The surface that this antibody Fv covers on Lsm2, an LSM complex subunit from Schizosaccharomyces pombe, is built from helices, strands and short loops. It includes a phenylalanine-rich helix at the start of the chain, a strand bearing tyrosine and histidine, and a later helical stretch that mixes aliphatic and charged side chains.

Target sequence: MLFYSFFKTLIDTEVTVELKNDMSIRGILKSVDQFLNVKLENISVVDASKYPHMAAVKDLFIRGSVVRYVHMSSAYVDTILLADACRRDLANNKRQ

Starting Fv: VH: EVQLVESGGGLVKPGGSLRLSCAASGFTISNDLMHWVRQTPEKRLEWVATISDSNRKKYFPDSVKGRFTISRDNAKNSLYLQMNSLRAEDTAVYYCAREYYYISPDNLIQEVVWGQGTTVTVSS VL: DIVMTQTPLSLSVTPGQPASISCKSSQRLVNSFGLILLNWYLQKPGQSPQLLIYYASNRASGVPDRFSGSGSGTDFTLKISRVEAEDVGVYYCMQLLQAPYTFGGGTKVEIK

The two are predicted to dock like this:
Amino acid sequence: MLFYSFFKTLIDTEVTVELKNDMSIRGILKSVDQFLNVKLENISVVDASKYPHMAAVKDLFIRGSVVRYVHMSSAYVDTILLADACRRDLANNKRQ
Amino acid sequence: EVQLVESGGGLVKPGGSLRLSCAASGFTISNDLMHWVRQTPEKRLEWVATISDSNRKKYFPDSVKGRFTISRDNAKNSLYLQMNSLRAEDTAVYYCAREYYYISPDNLIQEVVWGQGTTVTVSS
Amino acid sequence: DIVMTQTPLSLSVTPGQPASISCKSSQRLVNSFGLILLNWYLQKPGQSPQLLIYYASNRASGVPDRFSGSGSGTDFTLKISRVEAEDVGVYYCMQLLQAPYTFGGGTKVEIK
Repeated sequence: MLFYSFFKTLIDTEVTVELKNDMSIRGILKSVDQFLNVKLENISVVDASKYPHMAAVKDLFIRGSVVRYVHMSSAYVDTILLADACRRDLANNKRQ
Repeated sequence: EVQLVESGGGLVKPGGSLRLSCAASGFTISNDLMHWVRQTPEKRLEWVATISDSNRKKYFPDSVKGRFTISRDNAKNSLYLQMNSLRAEDTAVYYCAREYYYISPDNLIQEVVWGQGTTVTVSS
Repeated sequence: DIVMTQTPLSLSVTPGQPASISCKSSQRLVNSFGLILLNWYLQKPGQSPQLLIYYASNRASGVPDRFSGSGSGTDFTLKISRVEAEDVGVYYCMQLLQAPYTFGGGTKVEIK
């Protein structure tokens, strides 16, 4: 619920999906559902030389059951977690 | 594996300047939230700086705002704290810290790693 | 600024017995996503702080399950179900809801 709502805020941002088999795939998150099934576009595979069969793949659907972690940028975390708190603090100061 | 090593601490007179460094290994510094936190002689912990967004967003408490600057050099995988107009109350052990978030099927995970600290003494 | 108040200032515990540390904030620590932005840290003697608990109740990686965090609103508790010699040190709570990010004054835990 909260986790899924937070995860949806990553749509249209660049993420890196780390799979349970240790492969990591960077791409733009285009969709996510409550089971963490994700669709990525414009993908690149981290350490691509280990996975030459992925070189032509541009878009990918990933079953949530094989996802270990989804990594996000510090800029995005700052915008969502910390800047929300900072923006609320500034708004309160202006009301005083 | 993830390691942070601070350096550049020392004795400095009030009004002086000092630059602290934090060398990172085991991760790439460019995409993480990086902090400086200090521990006073009384063992209080105080947040002093945060940097995100590849050097574009920087945050400071009022006690150091305008005197301290935070930066990182992605090529050297290092974080810096420039401290100017130092005061006796800036005497502390200075830690750098990495804050990182990722999502698993069950959780939004937070990781925080601290360095070993470098001592800054501001005294005449 | 959000004031973080820890009690007790020190705690002397017989090995194997429980310990409990209180942290109170001057305002609620829940953000717009419903996350409780309160961390617990342990600083062992001669070491830097290490993360024990995040979001008030989530154990960090590698933290034994004898550590538990609880609370909501403004009142938070760290419990150690059975204190061991390696648990000695100073415990700090920290809010990261809003800048300036602030810590509690610390609670020293000793074995007697």

All structures and binding effects described here are computed, and however reasonable they look, none has been measured. Binder residues are marked HC for the heavy chain or LC for the light chain, and unmarked residues belong to the target. Numbering runs sequentially along each chain, without an antibody scheme. Each mutant is made from, and compared with, the best design so far, called the incumbent.

The first mutant combines HC isoleucine 103 to methionine with LC serine 32 to arginine. The isoleucine, in CDR-H3, sits among Phe3, Phe6, Phe7, Val70 and Met72, while the serine, in CDR-L1, hydrogen-bonds to Asp84. The modelled interaction gets stronger, and both swaps are carried forward. The methionine keeps Phe6, Phe7, Met72 and a backbone hydrogen bond with Val70, whereas the arginine only grazes Thr79 and Ile80. A flexible nonpolar chain may suit this hydrophobic cluster, but neither swap can be credited separately.

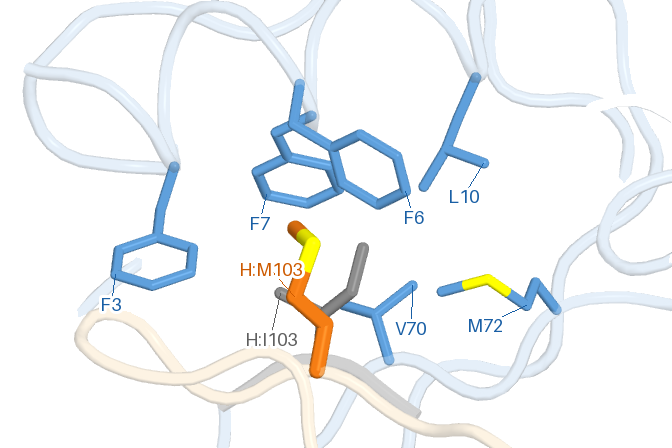
HC isoleucine 103 to methionine near Phe6, Phe7 and Met72, with the old side chain gray, the new one orange and target residues blue. Throughout, dashed lines are the polar contacts of just the one model drawn; the text goes by what most predictions agree on, which may be fewer bonds.

LC tyrosine 101 to isoleucine replaces a CDR-L3 ring that rests on Leu82. The modelled interaction holds about level, so the incumbent stays. The isoleucine finds no lasting contact, but the binder shifts and HC Leu33 meets Leu81. Such gains may offset the lost packing.

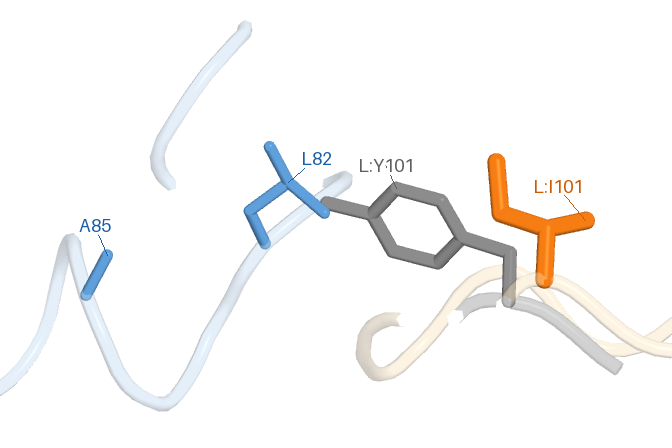
LC tyrosine 101 to isoleucine, with Leu82 and Ala85.

In CDR-H3, HC tyrosine 100 to threonine changes a residue that both lies against His71 and hydrogen-bonds to it. The modelled interaction becomes far weaker. Threonine has no steady partner, and the binder moves. Although it retains a hydroxyl, it is probably too short to reach the histidine, and it has no ring to lay against it.

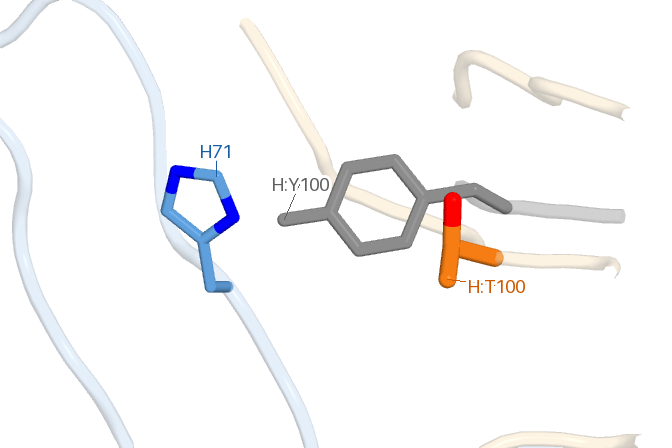
HC tyrosine 100 to threonine, beside His71.

HC serine 52 to glycine removes a CDR-H2 side chain that touches Asp78 and hydrogen-bonds to it. There is little change in the modelled interaction, and the serine is retained. Glycine only skims Asp78 and Leu82, but in the shifted complex HC Leu33 and HC Thr50 settle against Leu82, which may compensate.

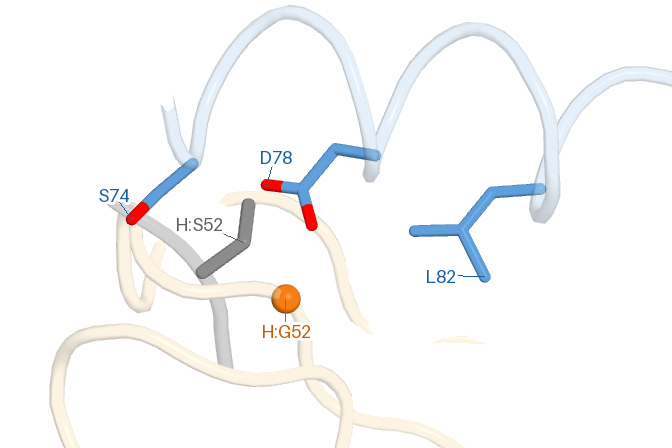
HC serine 52 to glycine, with Ser74, Asp78 and Leu82.

HC proline 105 to leucine alters a CDR-H3 contact with Leu36. The modelled interaction is about as strong as before, leaving the incumbent in place. Leucine reaches Phe35 as well as Leu36, while HC Leu108 loses Phe3. Extra packing at one position can apparently be paid for elsewhere in the loop.

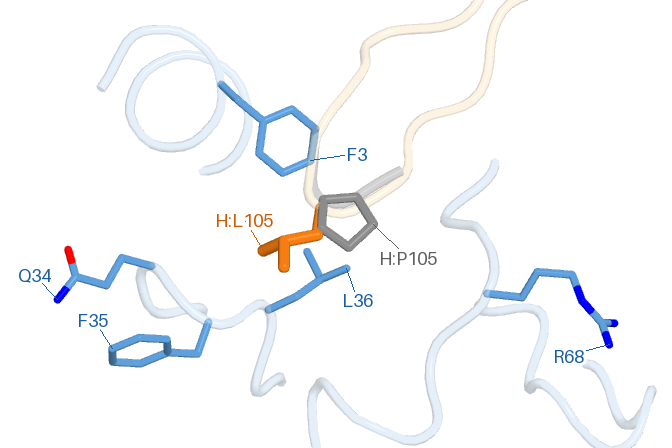
HC proline 105 to leucine, near Phe3, Phe35 and Leu36.

The next mutant pairs HC asparagine 107 to phenylalanine with LC tyrosine 101 to valine. The asparagine brushes Phe3 from CDR-H3, and the tyrosine lies on Leu82. Together they leave the modelled interaction much the same, and neither is kept. The new ring still only brushes Phe3, and valine has no stable contact as the binder repositions. A hydrophobic side chain presumably adds little unless it packs closely.

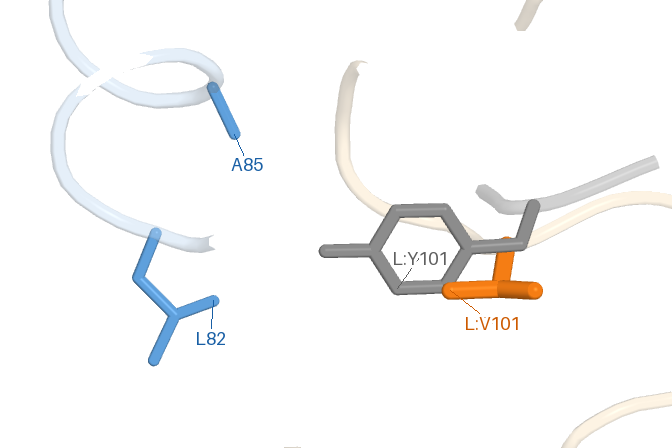
LC tyrosine 101 to valine, with Leu82 and Ala85.

HC methionine 103 to lysine revisits the residue nestled against Phe6, Phe7 and Met72. The modelled interaction gets much weaker, and the binder can no longer be placed reliably. Lysine is long and flexible like methionine, so the likely problem is its charge, which is costly to bury among nonpolar groups.

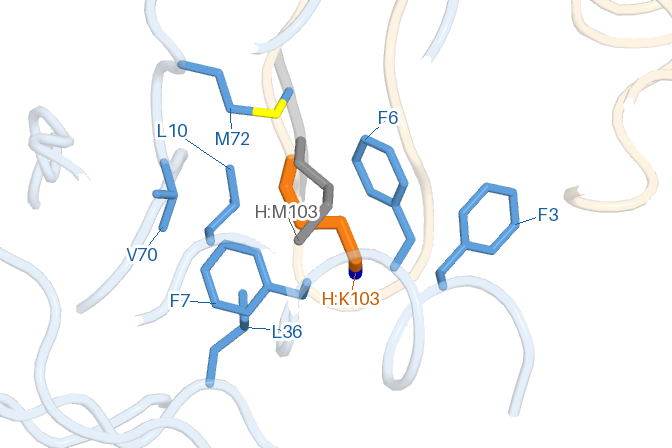
HC methionine 103 to lysine, with Phe6, Phe7, Val70 and Met72.

HC methionine 103 to phenylalanine offers the same three neighbours an aromatic ring. This time the modelled interaction is essentially unchanged, and methionine stays. The ring keeps those contacts and the Val70 backbone bond and adds Phe3 and Leu10, though HC Tyr59 loses its hydrogen bond to Asp78. The cluster seems to accept several nonpolar shapes.

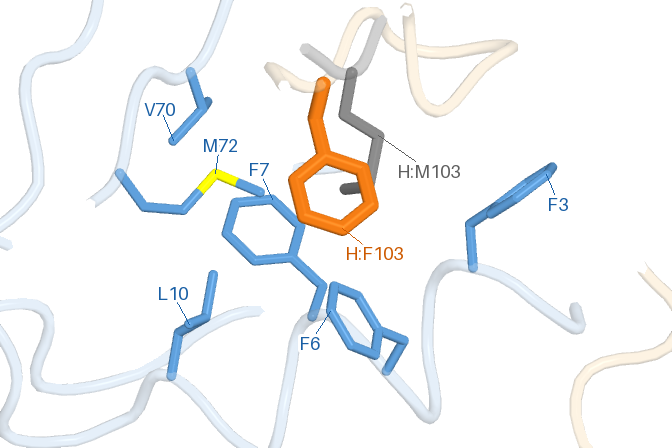
HC methionine 103 to phenylalanine, among Phe3, Phe6, Phe7, Leu10 and Met72.

LC alanine 99 to asparagine changes a CDR-L3 residue in glancing contact with Ala85. The modelled interaction strengthens, and this mutant becomes the incumbent. Yet the asparagine makes no consistent contact with the target, and HC Tyr59 stops packing against Asp78. The contacts do not explain the gain.

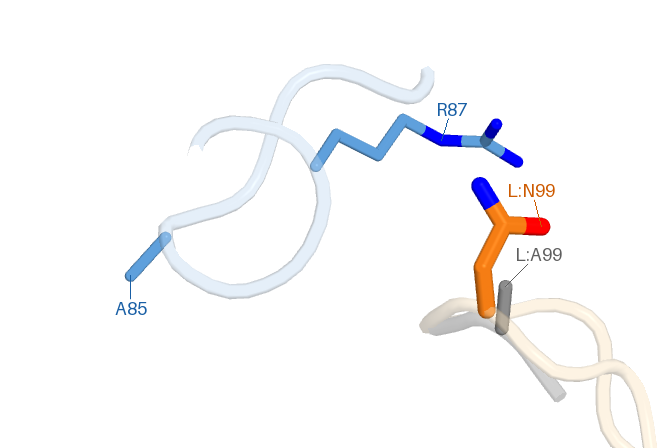
LC alanine 99 to asparagine, near Ala85 and Arg87.

In the same loop, LC leucine 97 to glutamate replaces a side chain that just reaches Asp84. The result is a weaker modelled interaction. The binder shifts, the glutamate forms a backbone hydrogen bond with Ala83, and LC Phe33 loses Leu81. Placing a negative charge near Asp84 may cost more than the new bond returns.

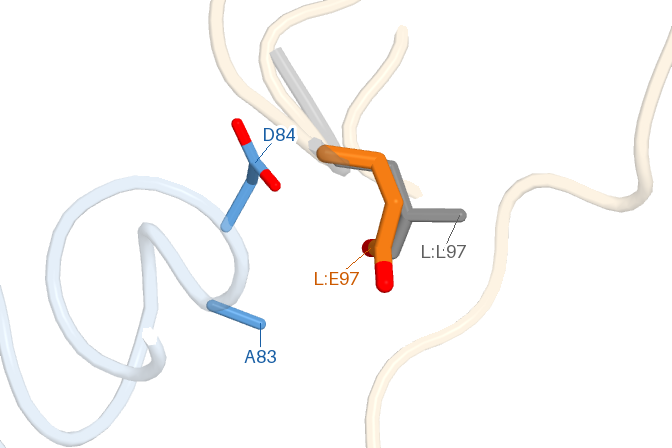
LC leucine 97 to glutamate, with Ala83 and Asp84.

LC arginine 32 to isoleucine comes together with LC tyrosine 101 to glutamine. In the incumbent, these residues lightly touch Ile80 and Leu82, respectively. The modelled interaction weakens. Isoleucine skims Asp84 and Arg87, and glutamine has no regular partner. Earlier mutants tolerate losing this tyrosine, but none puts glutamine there, so either swap could be responsible.

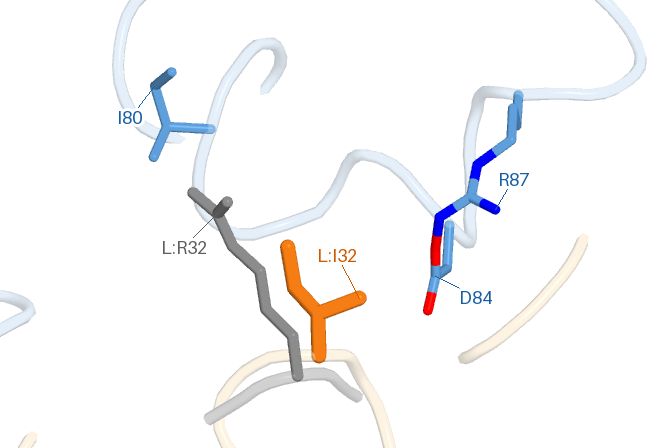
LC arginine 32 to isoleucine, near Ile80, Asp84 and Arg87.

HC lysine 57 to tyrosine changes a CDR-H2 residue that forms a salt bridge with Asp78 in the starting design but now only grazes Asp78 and Thr79. The modelled interaction hardly moves, and lysine remains. Tyrosine also makes only faint contact with Asp78, suggesting that the charge contributes little at this stage.

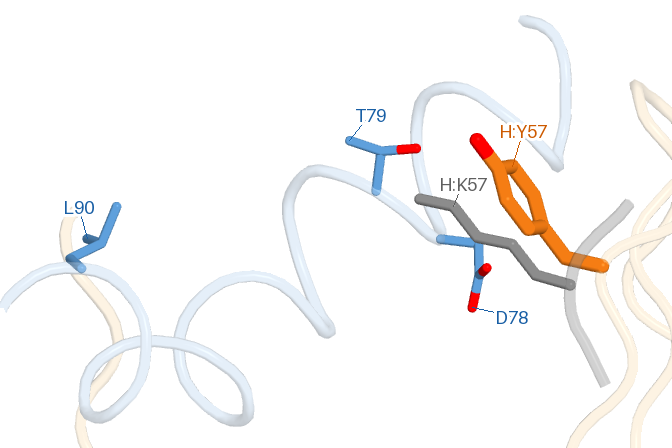
HC lysine 57 to tyrosine, with Asp78, Thr79 and Leu90.

HC serine 104 to valine alters a CDR-H3 residue lying against Tyr69. The modelled interaction gets slightly stronger, and the swap joins the incumbent. Valine keeps Tyr69, while a shift brings HC Met103 onto Leu10, Leu36 and Val70 and away from Phe6. A small beta-branched residue favors an extended backbone, which may help seat its neighbour along the target strand.

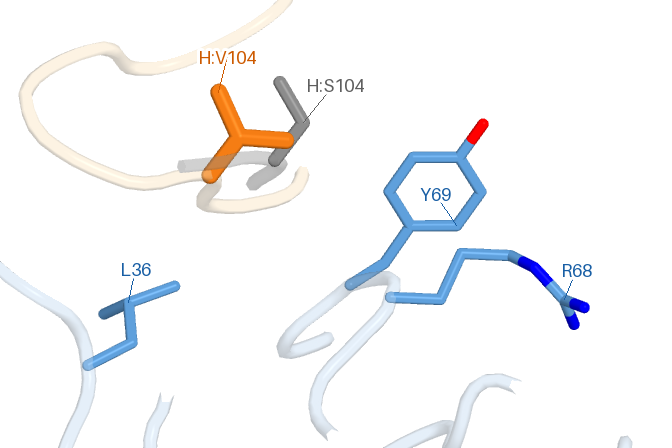
HC serine 104 to valine, beside Leu36, Arg68 and Tyr69.

Another mutant joins HC tyrosine 102 to lysine with HC valine 104 to asparagine. Both old residues press on Tyr69, and the tyrosine also meets His71. The modelled interaction comes out weaker. Lysine retains both partners, but asparagine makes only marginal contacts, and HC Met103 loses Leu36 and Val70 as the binder moves. More polar side chains may fit this strand less snugly, though the pair does not reveal each swap's share.

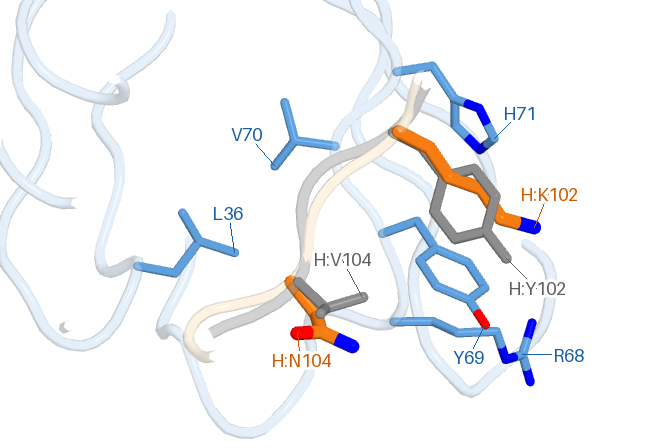
HC tyrosine 102 to lysine and HC valine 104 to asparagine, with Leu36, Tyr69 and His71.

HC lysine 57 to tyrosine is now tried on the incumbent carrying HC Val104, where the lysine scarcely reaches Asp78. Again the modelled interaction is about equal, and the swap is not adopted. The ring now lies on Leu90, but the shifted binder loses the hydrogen bond from HC Ser52 to Asp78, perhaps an even trade.

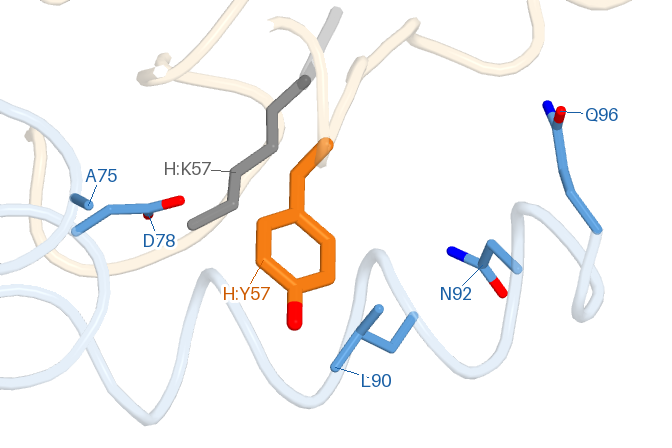
HC lysine 57 to tyrosine, near Asp78 and Leu90.

HC valine 104 to leucine adds one carbon to the side chain resting on Tyr69. The modelled interaction weakens sharply, with no dependable bound arrangement. Since both serine and valine are accommodated, size and branching probably matter more here than hydrophobicity alone.

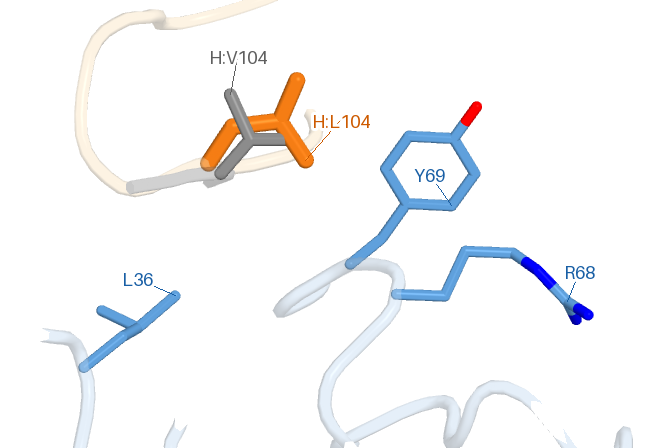
HC valine 104 to leucine, with Leu36, Arg68 and Tyr69.

In CDR-L1, LC phenylalanine 33 to isoleucine replaces a ring that contacts Phe6 and Thr9. No appreciable difference appears in the modelled interaction, so the incumbent stands. Isoleucine keeps Phe6 but not Thr9 as the binder adjusts, which suggests that an aliphatic group can serve here too.

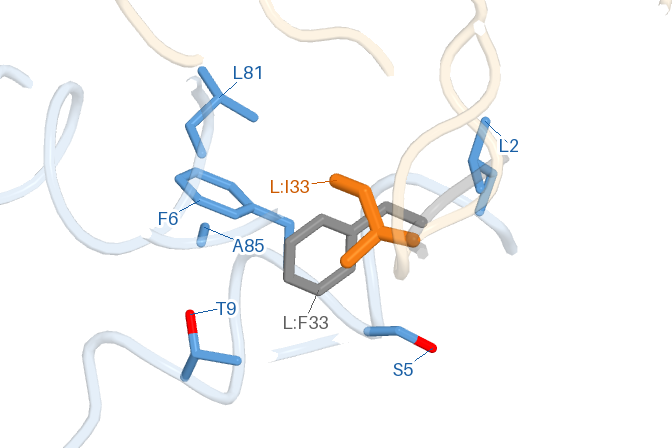
LC phenylalanine 33 to isoleucine, near Phe6 and Thr9.

HC lysine 57 to tyrosine is then combined with HC valine 104 to asparagine. The lysine grazes Asp78, and the valine sits against Tyr69. The modelled interaction gets weaker. Tyrosine reaches Leu90 and asparagine keeps Tyr69, but HC Met103 slips off Leu10 and Leu36. Because the tyrosine swap alone is neutral on this incumbent, asparagine is the likelier cause, perhaps by unsettling the adjacent methionine.

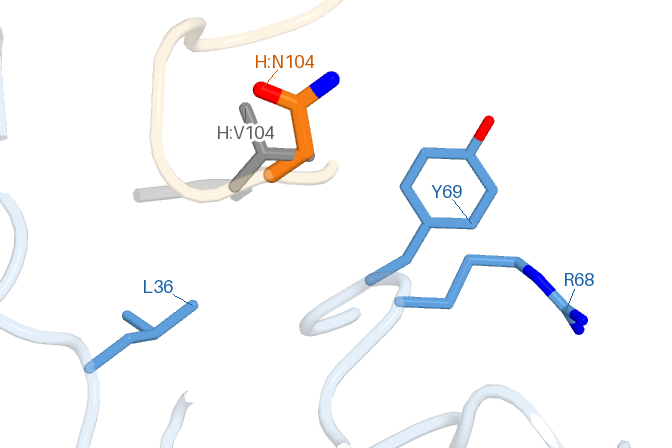
HC valine 104 to asparagine, beside Leu36, Arg68 and Tyr69.

HC leucine 33 to tyrosine changes a CDR-H1 residue tucked against Val77 and Leu81. The modelled interaction is far weaker, and no trustworthy placement of the binder emerges. The longer, rigid ring and its hydroxyl may not fit against this nonpolar helical surface.

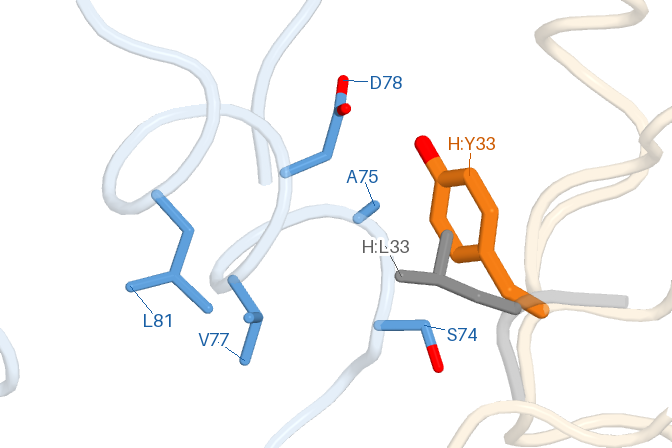
HC leucine 33 to tyrosine, with Val77, Asp78 and Leu81.

The best design overall carries HC isoleucine 103 to methionine, HC serine 104 to valine, LC serine 32 to arginine and LC alanine 99 to asparagine. Its modelled interaction is far stronger than that of the starting Fv, and its interface is predicted with moderate confidence.

Final Fv: VH: EVQLVESGGGLVKPGGSLRLSCAASGFTISNDLMHWVRQTPEKRLEWVATISDSNRKKYFPDSVKGRFTISRDNAKNSLYLQMNSLRAEDTAVYYCAREYYYMVPDNLIQEVVWGQGTTVTVSS VL: DIVMTQTPLSLSVTPGQPASISCKSSQRLVNRFGLILLNWYLQKPGQSPQLLIYYASNRASGVPDRFSGSGSGTDFTLKISRVEAEDVGVYYCMQLLQNPYTFGGGTKVEIK

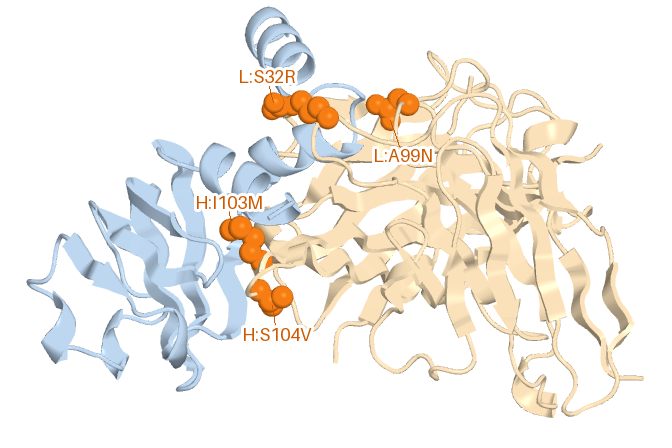
The final complex, with the target pale blue, the binder pale orange and side chains that differ from the start as orange spheres.

For this target, the predictions favor an interface carried by CDR-H3. HC position 103 calls for a sizeable nonpolar side chain, such as methionine or phenylalanine, among Phe7, Leu10 and Met72, with its backbone bonded to Val70. Beside it they favor compact valine at HC 104 against Tyr69 and tyrosine at HC 100 reaching His71. HC Tyr102 spans both of those target residues, though its own contribution is not isolated. In CDR-H1, leucine at HC 33 suits Val77 and Leu81. There appears to be more freedom at HC 52, 57 and 105 and at LC 33 and 101, and asparagine is preferred at LC 99 for reasons the contacts leave open.

The predictions argue most strongly against a positive charge at HC 103, a short side chain at HC 100, leucine at HC 104 and a bulky ring at HC 33. They also disfavor an acid at LC 97 near Asp84, and probably asparagine at HC 104.